# Mutational analysis of a minibinder against FlgN

The target was the FlgN protein from Stakelama.

Target sequence: MAAELLDLMQAMARITEQETELLYEHAPRAEIEEVVRDKIRLAAALDAQLARMERENPKWRAEIDPELRVELAEAAERMANSAKANGIALERKIAFAEDLILAIEQDTRRRRGSTSASYGAGGMMQRADLPSPIAINTQL

Starting binder sequence: MLLKYLRKKIRKIAKKLKKARKSGGPNPEEELELVIALLEVFKEYSFHMQIKYFEKLEKIAKSI

Predicted structure:
């Protein structure tokens, strides 16, 4: 019971660390989205495992093997560290995206006020090829 | 905002957990309650950050 919880917590930490690595390496959006789908699946499995443990042994917290309790605490600290690093990487990406949005909006205003010419298109995000955030957010 | 609050909450829970482990005689119930609390905030933070990032990417795609 608690060993399965530990495995899920360790997997959550690892996938979050992997996401952070992909973000710093500027991995394709599709790879990051695959990691996000894995995190959603792991979160659901973690919720299900906690519910199962509570259902099958409501006293599991009091009866847990002391060594396994220590491992759970260590995994939780790893998860916290992974969230900190992940947040820093995501904040960088969000800030860059916000700057790009502003640049696109300024360029759009110039095009509306004059004959426009495509400029720097090779460095901009692909328009129709980007996955919809709706597909990512369906659980909401 | 909510992101800063959730990140601060994760840090506080992790700090309390580290203290509980270092005390030389941790309360097992307190330690496990902190673990569970961290799991809940971790999930909330992770999903909210990811949603915010993809929201920005969608806006870029609509702006092209």
């Amino acid at each position: 019971m608690a060993a399965e919880l530990l495995d899920l917590m360790q997997a959550m930490a690892r996938i979050t660390e992997q996401e952070t690595e992909l973000l710093y390496e500027h991995a394709p959006r599709a790879e990051i989205e695959e990691v996000v789908r894995d995190k959603i699946r792991l979160a659901a499995a973690l919720d299900a495992q906690l519910a199962r443990m509570e259902r099958e042994n409501p006293k599991w917290r009091a009866e847990i093997d002391p060594e396994l309790r220590v491992e759970l605490a260590e995994a939780a600290e790893r998860m916290a560290n992974s969230a900190k690093a992940n947040g820093i990487a995501l904040e960088r990406k969000i800030a860059f995206a916000e700057d790009l949005i502003l640049a696109i909006e300024q360029d759009t205003r110039r095009r509306r006020g004059s004959t426009s010419a495509s400029y720097g298109a090779g460095g901009m995000m692909q328009r129709a090829d980007l996955p919809s955030p709706i597909a990512i957010n369906t659980q909401l | 905002m909510l992101l800063k609050y959730l990140r601060k909450k994760i840090r506080k829970i992790a700090k309390k957990l580290k203290k509980a482990r270092k005390s030389g005689g941790p309360n097992p119930e307190e330690e496990l309650e902190l673990v569970i609390a961290l799991l809940e905030v971790f999930k909330e933070y992770s999903f909210h950050m990811q949603i915010k990032y993809f929201e920005k990417l969608e806006k870029i795609a609509k702006s092209i």

Nothing was measured in the laboratory: all structures were computed, and every outcome is a prediction drawn from them.

## 1. L to W at position 38

The predicted interaction with the target suffered greatly when L became W at binder position 38. In the parent, here the starting design, L38 lay in the second helix against target A76. The variant could not be placed reliably on the target, so its contacts were unknown. An indole ring may have been too bulky for such close helix packing. The mutation was discarded.

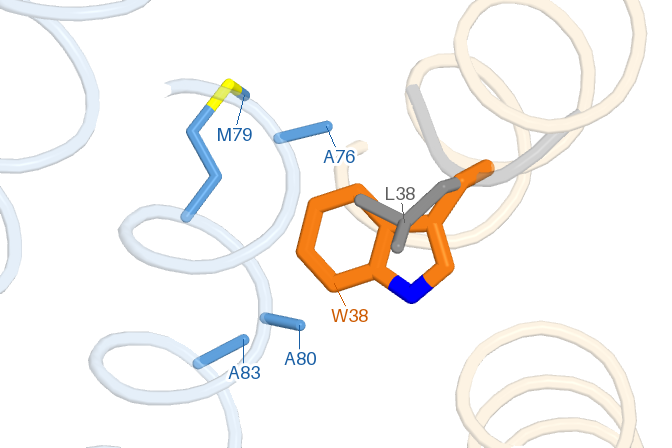
L to W at position 38 near target A76, M79, A80 and A83, with the old side chain gray, the new one orange and target residues blue. Each close-up shows one of several predicted models, with close polar atoms joined by dashes; the description keeps to bonds found in a majority of the models.

## 2. M to F at position 49 and F to G at position 54

With M to F at position 49 and F to G at position 54, predicted binding held roughly level. Binder M49 had rested on target G87 and L90, whereas F49 reached E19, L23, N86 and L90. Glycine gave up the contacts of binder F54 with target R29, E33 and V36. The pose shifted, and binder Y45 formed hydrogen bonds to target N86 and the G87 backbone. Gains may have offset losses, and the parent was retained.

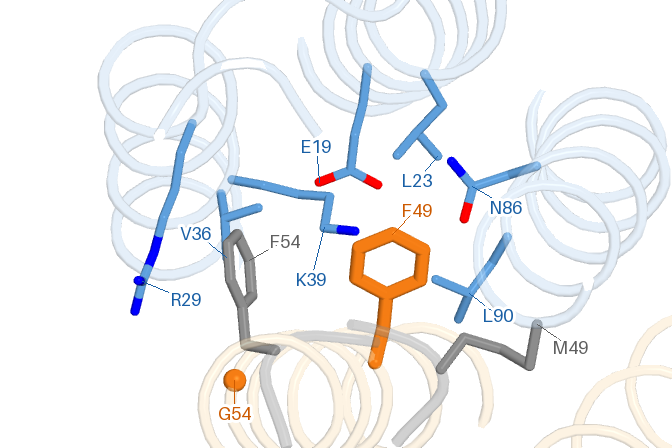
M to F at position 49 and F to G at position 54, with target E19, L23, R29, V36, K39, N86 and L90.

## 3. Y to E at position 45

Changing Y to E at position 45 weakened the predicted interaction. The ring of binder Y45 had covered target A83 and G87, while glutamate only grazed A83. These small residues leave a flat patch on the helix, which probably suited a broad ring better than a carboxylate. The mutation was not kept.

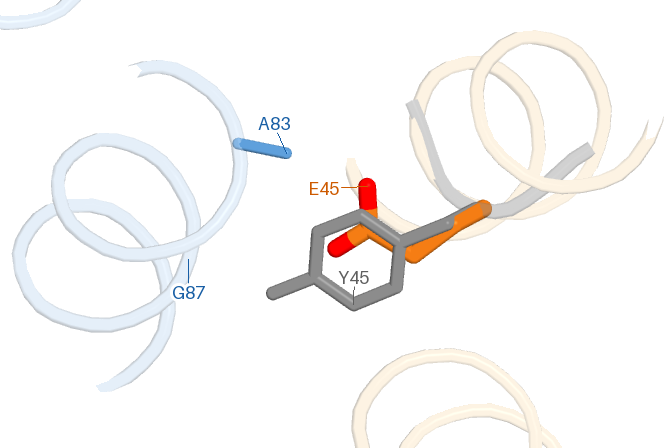
Y to E at position 45, with target A83 and G87.

## 4. L to M at position 32

The computed effect of L to M at position 32 was favorable for binding. Near the start of the binder's second helix, L32 had contacted target W60, R61, I64 and R69. Methionine preserved these contacts and added L72, presumably because its longer, flexible chain reached further into the pocket. Binder E29 also settled against target R61 and A62, although binder L39 lost target L46. This variant became the parent.

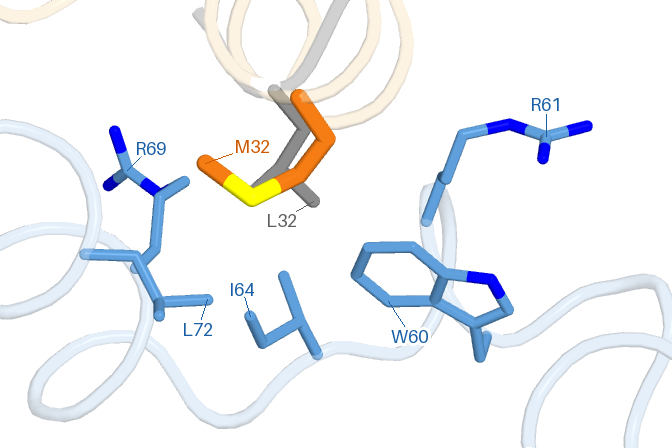
L to M at position 32, with target W60, R61, I64, R69 and L72.

## 5. P to L at position 28 and V to W at position 35

When P to L at position 28 and V to W at position 35 were applied, predicted binding fell sharply. Leucine met target A62 and R69, which proline had only brushed. Binder V35 had fitted against target M9 and A76, but tryptophan lay on R69, L72 and A73 instead, and binder M32 lost its contact with target R69. The ring may have been too large for the valine site, though the mutations were not tested separately. Both were discarded.

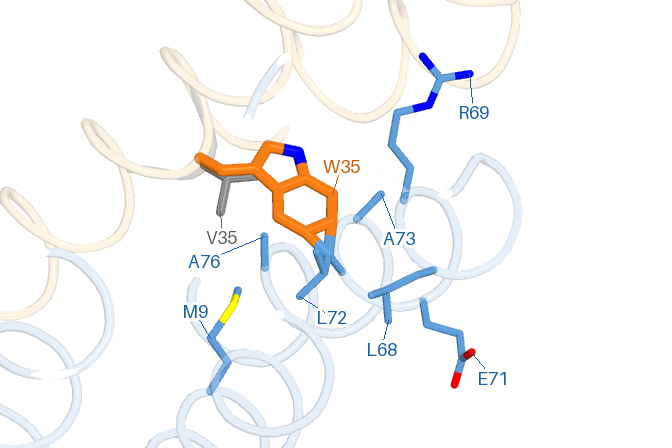
V to W at position 35, with target M9, R69, L72, A73 and A76 among the residues drawn.

## 6. E to V at position 31 and K to D at position 59

Together, E to V at position 31 and K to D at position 59 amounted to a large downgrade in predicted binding. Binder E31 had formed a salt bridge with target R69, while binder K59 had paired with target E105 and leaned on I101. No dependable pose emerged for the variant. Valine cannot pair with arginine and aspartate would be expected to repel E105, so either mutation could have been responsible. Neither was kept.

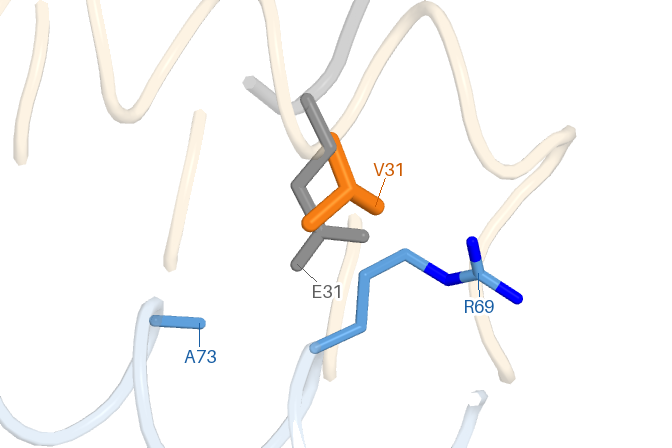
E to V at position 31, with target R69 and A73.

## 7. I to Y at position 36 and Q to R at position 50

The modelled interaction suffered badly in the variant with I to Y at position 36 and Q to R at position 50. Tyrosine exchanged the contacts of binder I36 with target W60 and R61 for one with L50. Arginine lay against target V36 and I40, but lacked the hydrogen bond of binder Q50 to target E19. The salt bridge from binder K59 to target E105 also disappeared. Added bulk at either site may have disturbed the helix's fit, and the parent stood.

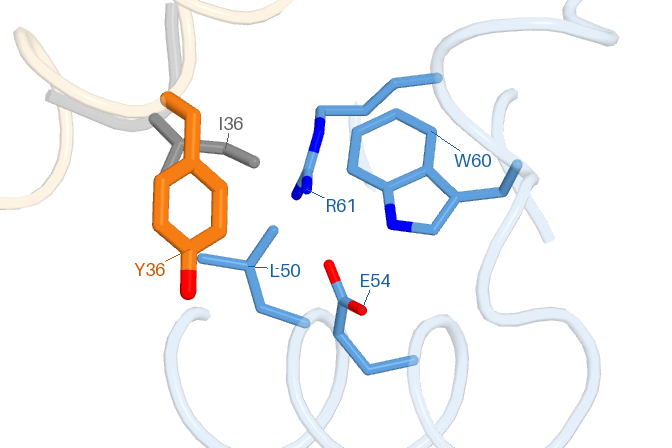
I to Y at position 36, with target L50, E54, W60 and R61.

## 8. L to F at position 17

For L to F at position 17, predicted binding worsened greatly. Both side chains projected from the binder's first helix onto target A73, but the variant lost the salt bridge between binder R21 and target E74. The larger ring may have nudged the helix outward, although the contacts hardly explained so large an effect. The mutation was rejected.

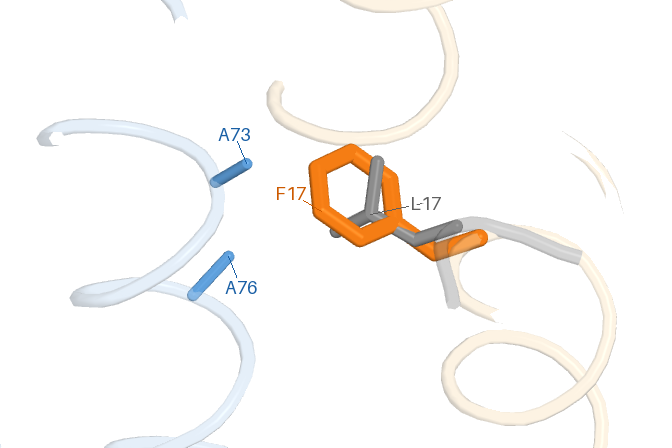
L to F at position 17, with target A73 and A76.

## 9. E to Q at position 33 and L to A at position 39

The combination of E to Q at position 33 and L to A at position 39 left the predicted interaction essentially alone. Glutamine replaced a salt bridge to target R61 with a hydrogen bond. Binder L39 had packed against target M9 and M79, whereas alanine made only marginal contact with L46 and M79. Binder V35 gained target L72 and A73, and binder I36 gained target L50, perhaps in compensation. The parent was retained.

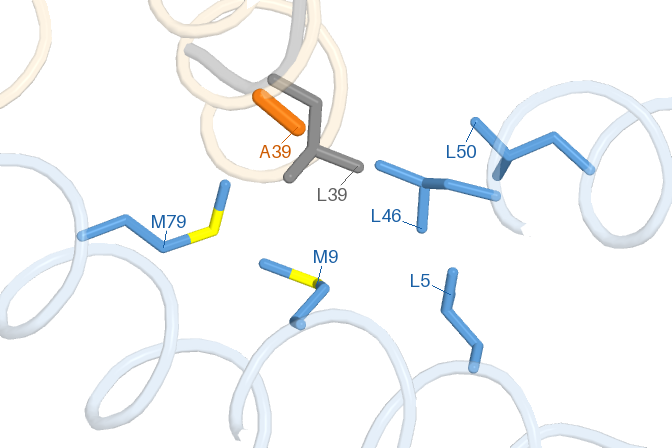
L to A at position 39, with target L5, M9, L46, L50 and M79.

## 10. E to D at position 58

The computed effect of E to D at position 58 was about neutral for binding. Both acids, late in the binder's second helix, formed a salt bridge with target R29, suggesting that this pairing tolerated a shorter side chain. The mutation was not carried forward.

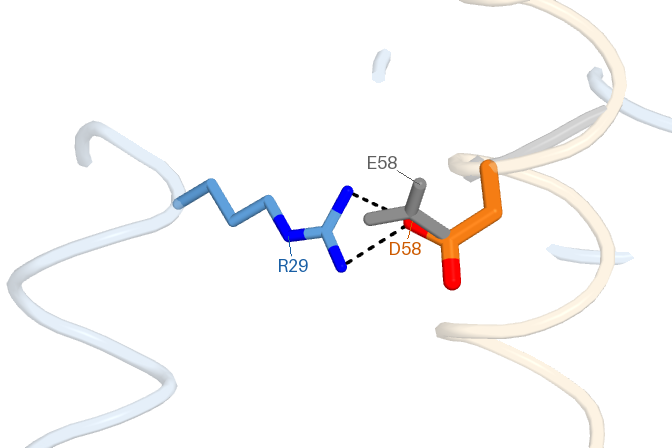
E to D at position 58, with target R29.

## 11. K to R at position 52

When K to R was applied at position 52, predicted binding stayed nearly flat. Arginine kept the lysine's contact with target I94 and added a salt bridge to E98. That glutamate had been paired with binder K56 since the starting design, so a second partner may have offered little. The parent remained unchanged.

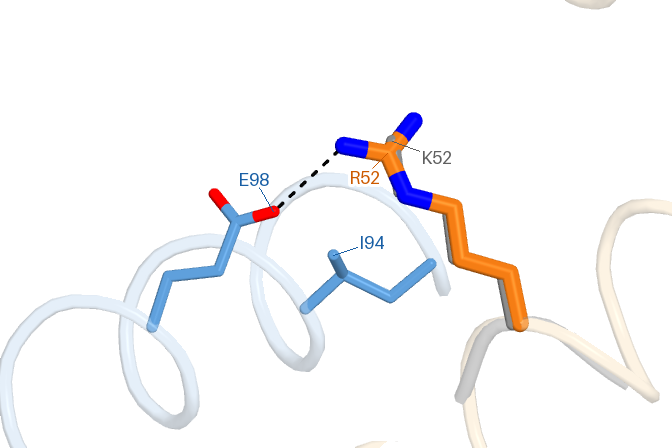
K to R at position 52, with target I94 and E98.

## 12. G to Q at position 25 and I to V at position 36

The pairing of G to Q at position 25 with I to V at position 36 was an upgrade to predicted binding. Position 25 lay in the binder's loop, where neither residue touched the target consistently. Valine retained the isoleucine's contact with target W60 but lost R61. The contacts did not explain the gain. A smaller residue may have fitted better beside W60, consistent with variant 7, or the loop may have mattered indirectly. Both mutations entered the parent.

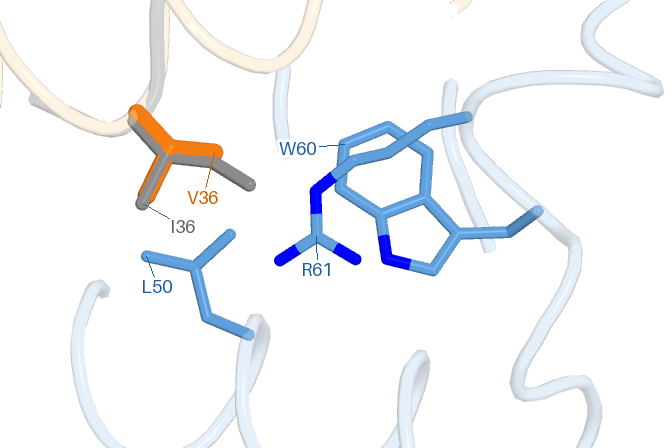
I to V at position 36, with target L50, W60 and R61.

## 13. L to A at position 17 and K to P at position 18

With L to A at position 17 and K to P at position 18, the predicted interaction suffered severely. The original residues had touched target A73 and E77, respectively, and neither replacement made a lasting contact. Binder R21 also lost its salt bridges to target E74 and E77. Alanine shortened the reach and proline tends to break helices, so either could have loosened the binder's first helix from the target. Both were discarded.

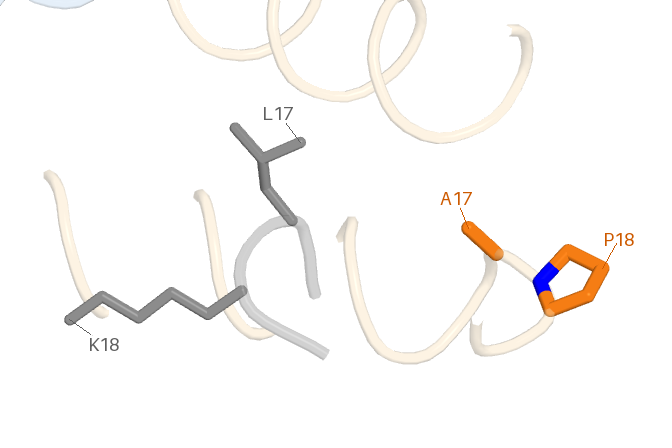
L to A at position 17 and K to P at position 18, with the old binder laid onto the new pose and no target residue near enough to draw.

## 14. Y to F at position 45 and F to V at position 54

For Y to F at position 45 together with F to V at position 54, predicted binding worsened. Binder F45 still covered target A83 and G87, but binder V54 lost the ring's contacts with target R29, E33 and V36. Variant 2 had tolerated that loss, albeit with F49 and a shifted pose, so the missing tyrosine hydroxyl could not be ruled out as a cause. Neither mutation was kept.

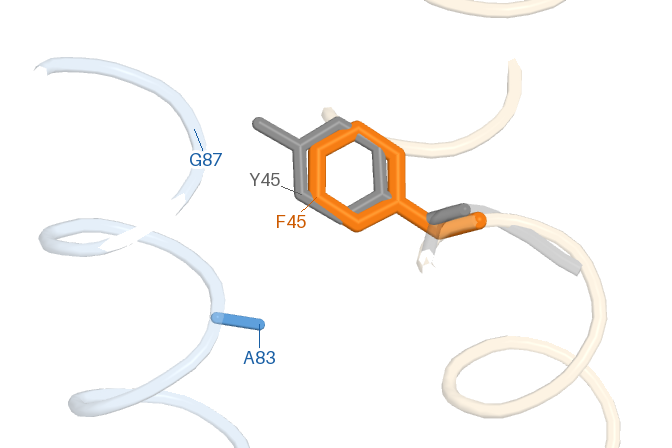
Y to F at position 45, with target A83 and G87.

## 15. I to L at position 10 and L to I at position 39

Introducing I to L at position 10 and L to I at position 39 strengthened the predicted interaction. In the binder's first helix, L10 gave up target A80 and only skimmed A83. Binder I39 kept target M9 and M79 and added L50, while binder R21 gained packing against target E74. Isoleucine's branching may have suited this hydrophobic pocket, but neither mutation was isolated, and variant 9 had tolerated alanine there. This variant became the parent.

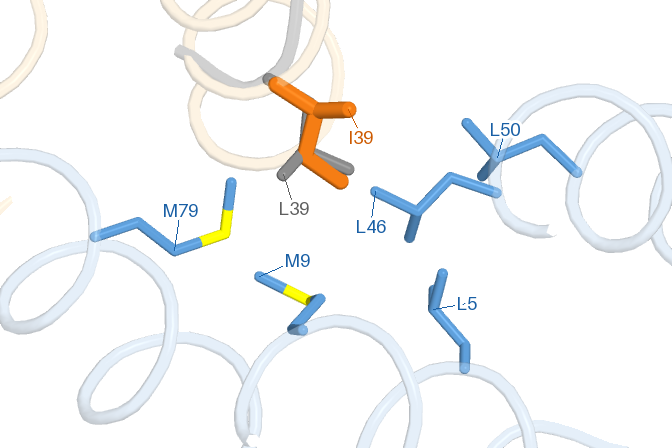
L to I at position 39, with target L5, M9, L46, L50 and M79.

## 16. Y to K at position 53

The computed effect of Y to K at position 53 was unfavorable for binding. Binder Y53 had nestled among target L23, L90, K93 and I94 and hydrogen-bonded to the backbone of L140. Lysine retained only L90, and binder K56 lost its packing on target A97 and E98. A slender, charged chain probably filled this largely hydrophobic site poorly, particularly beside target K93. The mutation was rejected.

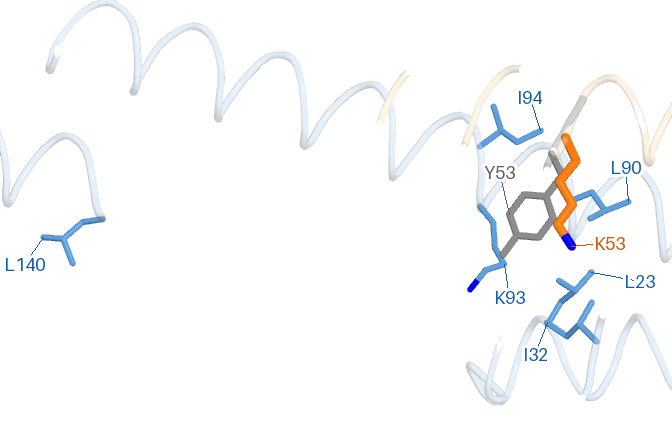
Y to K at position 53, with target L23, I32, L90, K93, I94 and L140.

## The best design and the target's preferences

Variant 15 was the best overall, with a confidently modelled interface and far better predicted binding than the starting design. It carried I to L at position 10, G to Q at 25, L to M at 32, I to V at 36 and L to I at 39.

Final sequence: MLLKYLRKKLRKIAKKLKKARKSGQPNPEEEMELVVALIEVFKEYSFHMQIKYFEKLEKIAKSI

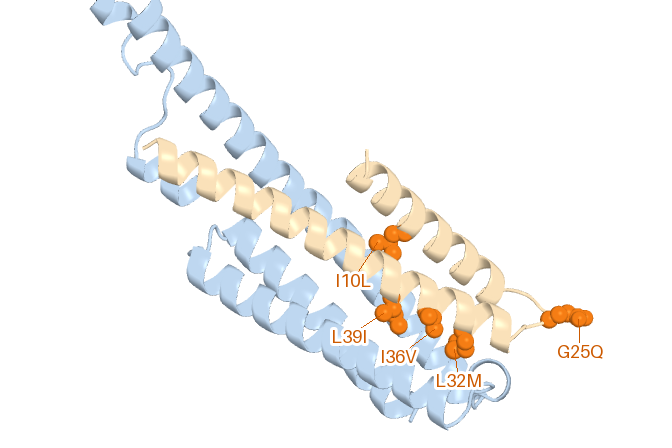
The whole final complex, with the target pale blue, the binder pale orange and side chains that differ from the start as orange spheres.

The predictions favored a binder whose second helix laid closely fitted hydrophobic side chains along the target. Single mutations supported methionine at binder position 32, beside target W60 and L72, and tyrosine at positions 45 and 53, over target A83 and G87 and between L23 and I94. They also favored leucine over large aromatics at binder positions 17 and 38, facing target A73 and A76. Compact aliphatic residues at binder positions 35, 36 and 39 had support only from paired mutations, and binder F42, against target M12 and M79, went untested.

Among polar contacts, the best design kept binder R21 with target E74 and E77, binder E31 with target R69, binder Q50 with target E19 and binder K59 with target E105, although none was tested alone. Conservative swaps at binder positions 52 and 58 changed little. The predictions argued against added bulk at tightly packed sites and charges in place of the two tyrosines, and, less certainly, against proline within the first helix or the removal of these polar pairs.